Researcher: The target is the transcriptional regulator HTH-type FeoC domain-containing protein from Chlorobiaceae.

Target sequence: MTLTDLKGFLIERSRVSVGEIAGHFNTDKGTVESMLDHWVRKGKVEKKVGDAFSSTCCGKCGGHHVTWYRWIDG

Starting minibinder: SISIEEAFREIEAFIEMFLNNPREIIRNPGFVSRHVSRFESVKRRFEREGSEEAEDVIDAAEFAIELIERNR

Co-folded model of the target and the binder:
């Protein structure tokens, strides 16, 4: 997965999670986060932490937050 | 001097290589130092151009440097 690949993926979508990106590209989540956080510092990507309750987790996984990234229209 | 396209490809190739094997790469501090110096030079070179295409190269160079420094 390259920076070009990740940029294209983000542009196609309005909002994505690290898990979606990592699963799509079969790439480590830490790698994906590093690339995204770099762009957040440059002001090219918006990072949001949203509350999410996952019924697929045991239902008692309190404090589960989903971090979403969105390419800022240039 | 290197073209914008060549510079960008070089940096992307390094990032991909680094992320696949970061521990093996940081075992060679001379190699790492040379790449940091190279990427800083590339960044300086393209900052003078100011085009959107050059901005992508500058961003990639900055990421590569940060990636190295974070894993040292």
């Amino acid at each position: 997965m390259t920076l070009t690949d990740l940029k294209g993926f983000l542009i196609e979508r309005s909002r994505v999670s690290v898990g979606e990106i990592a699963g799509h590209f079969n790439t480590d989540k830490g790698t994906v986060e590093s690339m995204l956080d770099h762009w957040v510092r440059k002001g090219k990507v918006e990072k949001k932490v949203g509350d999410a309750f996952s019924s697929t987790c045991c239902g008692k996984c309190g404090g589960h937050h989903v971090t979403w990234y969105r390419w800022i229209d240039g | 001097s290197i073209s914008i396209e060549e510079a960008f490809r070089e940096i992307e190739a390094f990032i991909e290589m680094f992320l696949n094997n970061p521990r093996e790469i940081i075992r060679n501090p001379g190699f790492v130092s040379r790449h940091v110096s190279r990427f800083e030079s590339v960044k300086r070179r393209f900052e003078r151009e100011g085009s959107e295409e050059a901005e992508d190269v500058i961003d990639a160079a900055e990421f590569a440097i940060e990636l190295i420094e974070r894993n040292r």

All structures and binding effects discussed here are computed, not measured.

In the first round, do E16R, N20K and E66S strengthen or weaken the complex?

Modeller: They are predicted to do neither, so the starting sequence remains the working design. The binder's Glu66 hydrogen-bonds to target His38 and forms a salt bridge with target Arg41, whereas the short Ser66 only grazes Arg41. The new Arg16 and Lys20 make no lasting contact. The polar contacts at binder position 66 therefore seem dispensable.

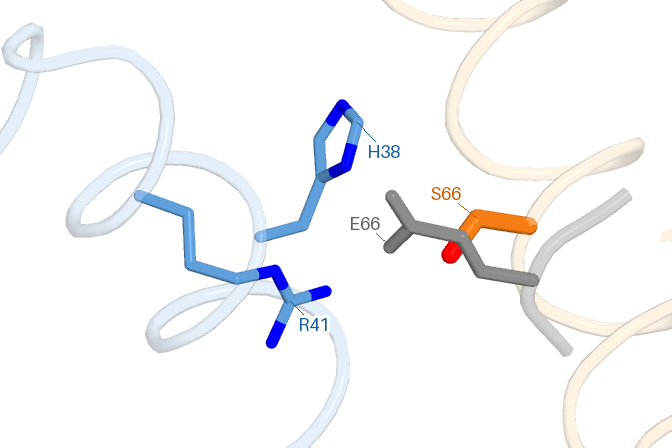
E66S beside target His38 and Arg41, with the old side chain gray, the new one orange and target residues blue. In every panel, a dashed line is a polar contact in that particular model; a bond that most other predictions lack is treated as absent in the text.

Researcher: What does E16K alone do to the binder's affinity?

Modeller: Predicted affinity holds steady, and the mutation is not kept. Glu16, in the binder's first helix, skims target Met1 and Thr2. Lysine rests against that threonine, apparently too small a gain to matter.

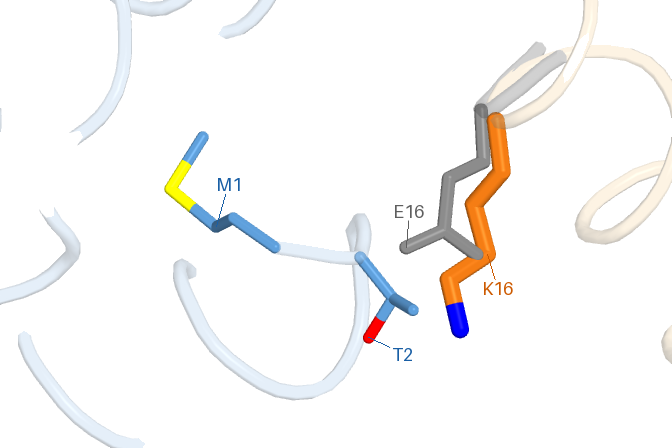
E16K near target Met1 and Thr2.

Researcher: Are E16W, L19R and D59S tolerated without loss of affinity?

Modeller: No, predicted affinity falls sharply, and the working design stands. Asp59, in the binder's fourth helix, forms salt bridges with target Lys42 and Lys44, which serine cannot do. In the first helix, arginine replaces a leucine lying against target Thr31, and position 16 becomes bulky. The variant has no reliably modelled placement, so the lost charge pairing is only a plausible cause.

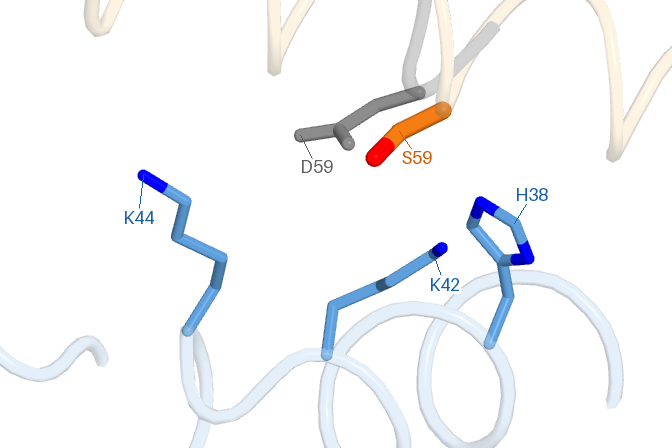
D59S with target His38, Lys42 and Lys44.

Researcher: Could A60V weaken the interaction?

Modeller: That is unlikely; it is expected to stay similar, and alanine stays. Ala60, in the binder's fourth helix, hardly reaches target Leu3, while valine packs against it. Elsewhere, binder Glu52 gains a salt bridge to target Lys7, but binder Leu19 leaves target Thr31 and binder Arg70 loses its hydrogen bond to target Ser34. These changes may cancel.

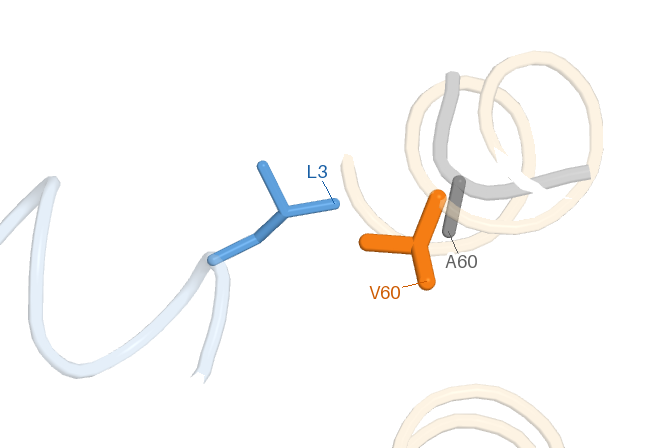
A60V next to target Leu3.

Researcher: Is binding diminished in the variant with D56L and E66I?

Modeller: No, modelled binding is about the same, and neither mutation is kept. Binder Asp56 is just within reach of target Lys7 and Lys44, and leucine there finds no stable partner. Binder Ile66 packs against target His38 in place of the glutamate's polar contacts. The salt bridge from binder Glu55 to target Lys44 also disappears, which suggests it is not essential.

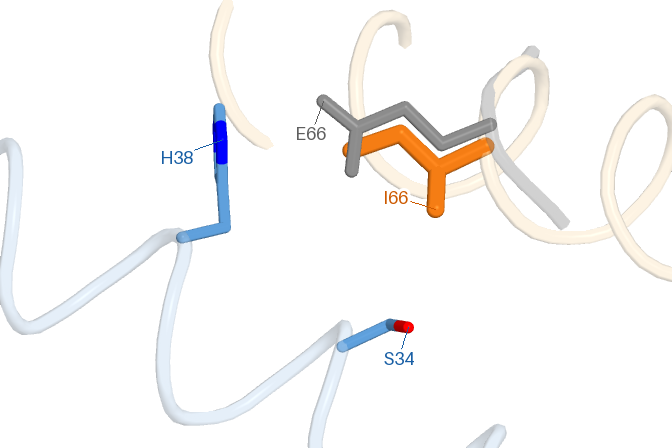
E66I near target Ser34 and His38, with the old binder overlaid on the new pose.

Researcher: Is binding lower or higher after D59H, E62K and E66A?

Modeller: It is predicted to be much lower, so the set is dropped. These mutations strip the fourth helix of acids that pair with target Arg41, Lys42 and Lys44, and put a lysine where binder Glu62 meets target Lys42. A poor charge match with this basic patch is a reasonable inference, but no dependable bound arrangement emerges to show the new contacts.

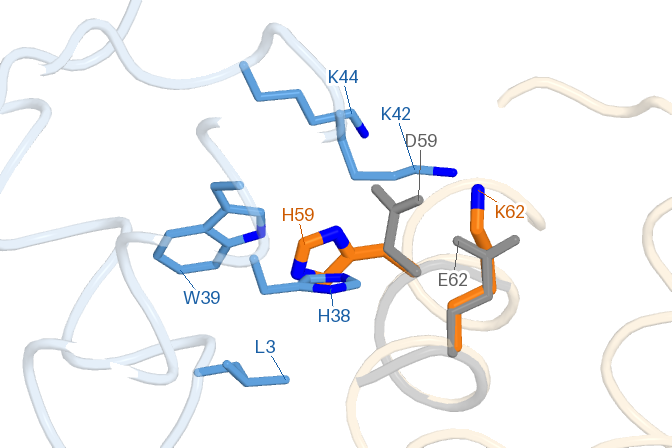
D59H and E62K overlaid on the earlier design's pose, with target Leu3, His38, Trp39, Lys42 and Lys44.

Researcher: Does F63W strengthen or weaken the complex?

Modeller: Neither, by the predictions, so the working design is unchanged. Phe63, in the binder's fourth helix, sits against target Leu3, Ser34, Met35 and His38. Tryptophan covers target Leu3, Thr31 and Met35 and hydrogen-bonds to Ser34, but gives up packing on His38. The larger ring seems only to trade contacts.

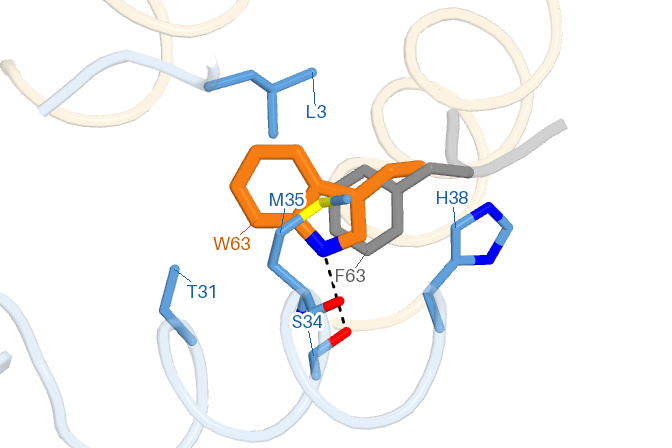
F63W among target Leu3, Thr31, Ser34, Met35 and His38.

Researcher: Are E40R and E66A tolerated without loss of affinity?

Modeller: Yes, with computed affinity unchanged, though they are not carried forward. Position 40, in the binder's third helix, has no persistent target contact with either residue. Alanine at 66 gives up the links to target His38 and Arg41. That tolerance points to D59H or E62K as the likelier trouble in the earlier set containing E66A.

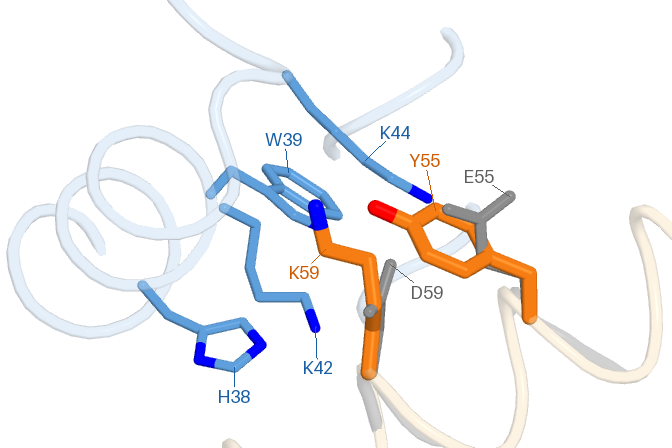
D59K and E55Y overlaid on the earlier design's pose, with target His38, Trp39, Lys42 and Lys44.

Researcher: What do L19V, E55Y and D59K, the round immediately preceding that pair, do to affinity?

Modeller: They greatly lower predicted affinity and are discarded. Binder Glu55 and Asp59 both pair with target Lys44; tyrosine removes one charge and lysine reverses the other. Valine also shortens the side chain facing target Thr31. The variant cannot be placed with confidence. Every set that replaces binder Asp59 fares badly, in contrast to E40R with E66A, although none isolates it.

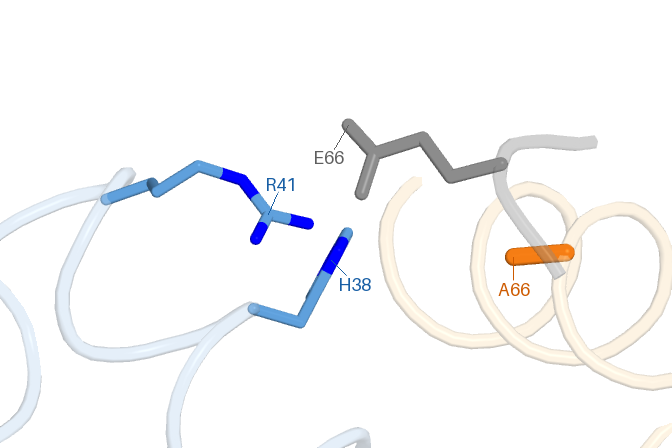
E66A with target His38 and Arg41.

Researcher: Could F63I weaken the interaction?

Modeller: That is unlikely; it is predicted to strengthen it greatly, and this becomes the working design. Isoleucine keeps the packing on target Leu3, Met35 and His38, leaves Ser34 and reaches Trp39. Binder Leu19 shifts from target Thr31 to Met35, and binder Glu62 gains a hydrogen bond to target His38. A compact, branched side chain seems to fit this largely hydrophobic patch better than either aromatic one.

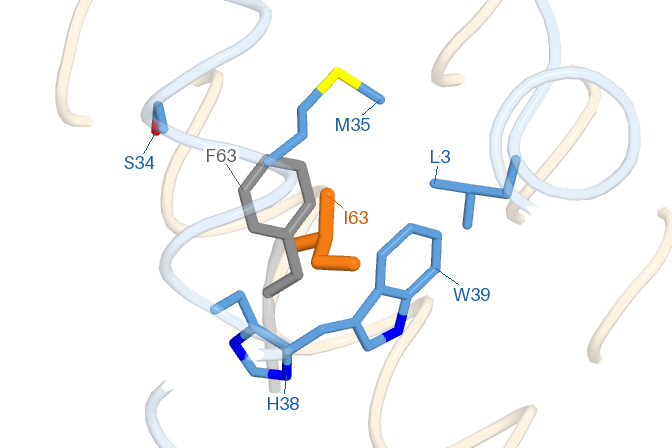
F63I among target Leu3, Ser34, Met35, His38 and Trp39.

Researcher: Is binding diminished with S37R and I63F?

Modeller: Yes, modelled binding is greatly diminished, so binder Ile63 stays. Position 37, in the binder's third helix, holds no contact before or after. The returning phenylalanine exchanges target Trp39 for Ser34, and the gains made by binder Leu19 and Glu62 are undone. The reversion is the likely cause.

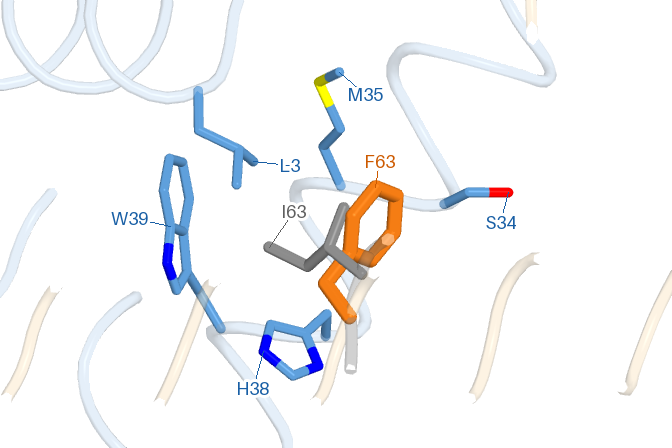
I63F with target Leu3, Ser34, Met35, His38 and Trp39.

Researcher: Is binding lower or higher after R27A and I63F?

Modeller: Much lower in the predictions, and the pair is rejected. Neither arginine nor alanine at position 27, in the binder's second helix, engages the target steadily. Binder Phe63 again misses target Trp39. A similar loss with a different companion mutation reinforces the case for isoleucine.

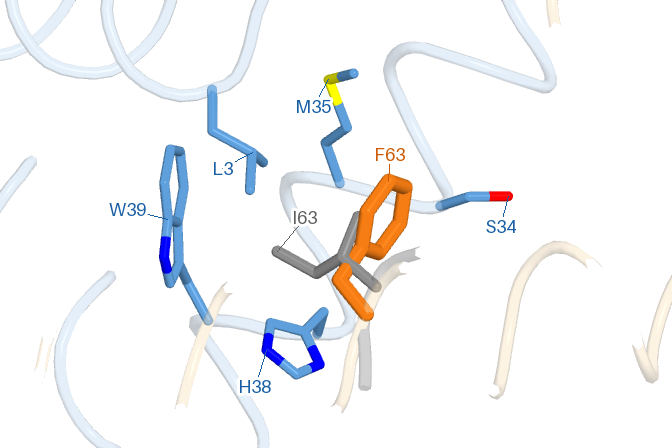
I63F facing target Leu3, Ser34, Met35, His38 and Trp39.

Researcher: Do E12N, A60E and I63F strengthen or weaken the complex?

Modeller: They are predicted to weaken it, so the working design stands. Glu12, in the binder's first helix, hydrogen-bonds to the side chain and backbone of target Thr4, while asparagine retains only the packing on target Thr2. Binder Glu60 takes over those bonds and lies against target Leu3. That may be why the loss is milder than in the other returns to phenylalanine, but the effects cannot be separated.

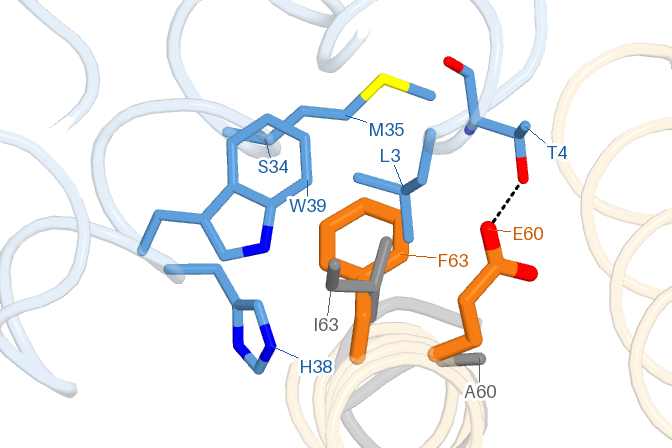
I63F and A60E with target Leu3, Thr4, Ser34, Met35, His38 and Trp39.

Researcher: What do E12D and E16R do to affinity?

Modeller: They raise predicted affinity, and both join the working design. Binder Asp12 keeps the bonds to target Thr4 and adds hydrogen bonds to target Thr2 and the backbone of Leu3. A short acid may suit this spot because backbone NH groups are exposed at the start of the target's helix. Binder Arg16 still rests on target Thr2, as the glutamate does, and adds a salt bridge to target Asp5. Either mutation, or both, could supply the gain.

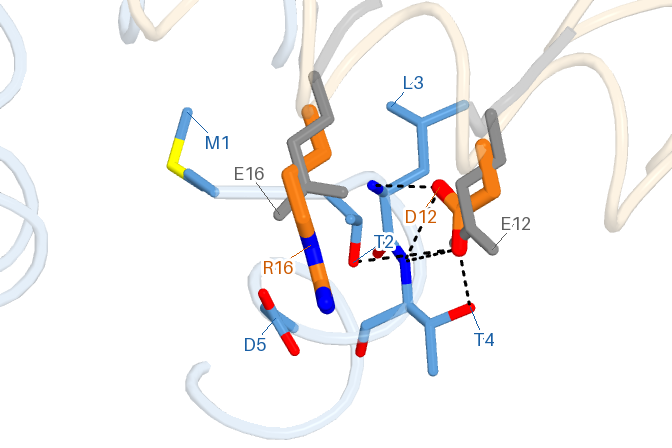
E12D and E16R beside target Met1, Thr2, Leu3, Thr4 and Asp5.

Researcher: Are L19F, E55L and E66R tolerated without loss of affinity?

Modeller: No, a large loss is predicted, and none is kept. Binder Leu19 touches target Met1 and Met35, and phenylalanine extends this to target Thr27 and Thr31. However, binder Leu55 loses the salt bridge to target Lys44, and binder Arg66 puts a positive charge beside target Arg41. Since neutral residues can be tolerated at 66, repulsion is a plausible contributor, though the other mutations may share the blame.

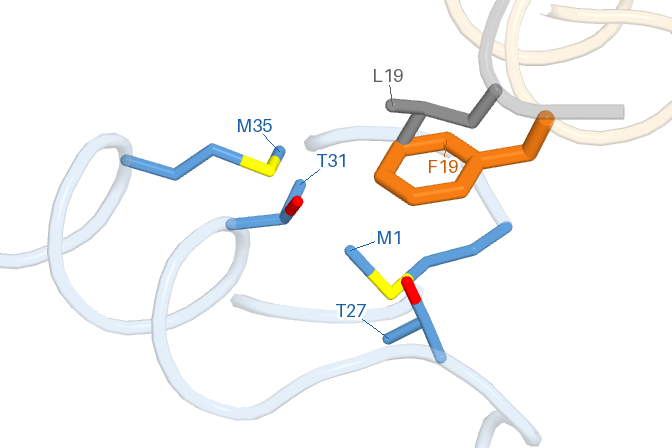
L19F with target Met1, Thr27, Thr31 and Met35.

Researcher: Could I26M, E53R and A60F weaken the interaction?

Modeller: That is unlikely; they are expected to strengthen it, and all are kept. Where binder Ala60 only brushes target Leu3, phenylalanine packs against target Leu3, Thr4 and Trp39. Binder positions 26 and 53 have no regular target contact before or after. The ring, reaching farther than valine does, is thus the likeliest contributor, though it is not tested alone. Binder Asp56 also gains a salt bridge to target Lys7, while binder Arg16 loses its bridge to target Asp5.

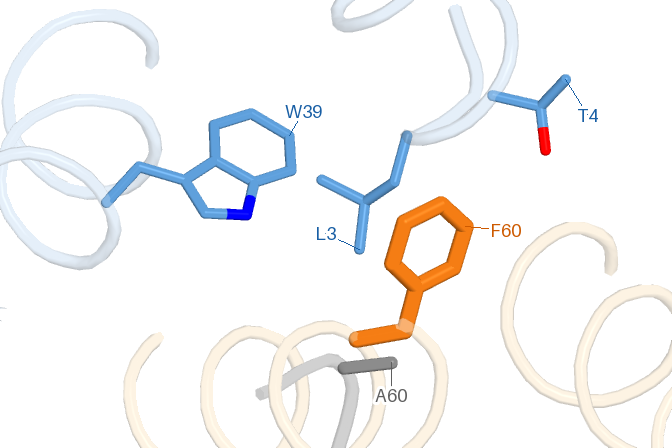
A60F beside target Leu3, Thr4 and Trp39.

Researcher: Which design is best overall?

Modeller: The one carrying E12D, E16R, I26M, E53R, A60F and F63I. It is predicted to bind far better than the start, with a confidently modelled interface.

Final sequence: SISIEEAFREIDAFIRMFLNNPREIMRNPGFVSRHVSRFESVKRRFEREGSERAEDVIDFAEIAIELIERNR

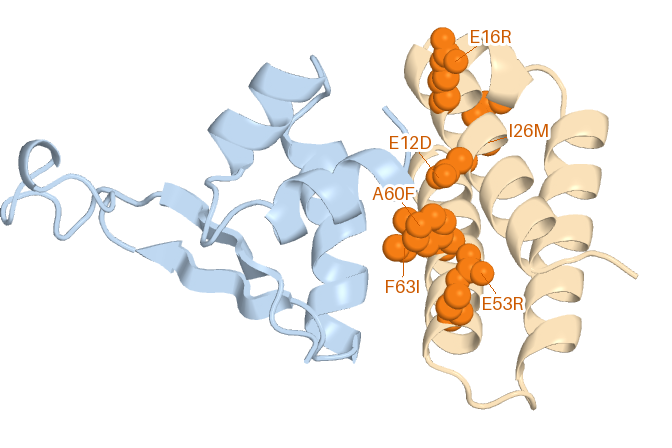
The whole final complex, with the target pale blue, the binder pale orange and side chains that differ from the start as orange spheres.

Researcher: What does this target want from a binder?

Modeller: The predictions favor a hydrophobic center flanked by acids. The clearest preference is isoleucine at binder position 63, against target Leu3, Met35, His38 and Trp39, with a phenylalanine at 60 probably extending that packing. On the binder's first helix, they favor Asp12 together with Arg16 at the target's N-terminal end, where binder Ile15 and Leu19 add nonpolar contact.

Acids at binder positions 55, 56, 59 and 62 meet target Lys7, Lys42 and Lys44, and 59 appears the most important, although that evidence comes from combined mutations. Binder position 66 can do without its acid. The predictions argue against phenylalanine or tryptophan at 63, against removing the acid at 59, and against positive charges at 59, 62 or 66, which face the target's basic patch.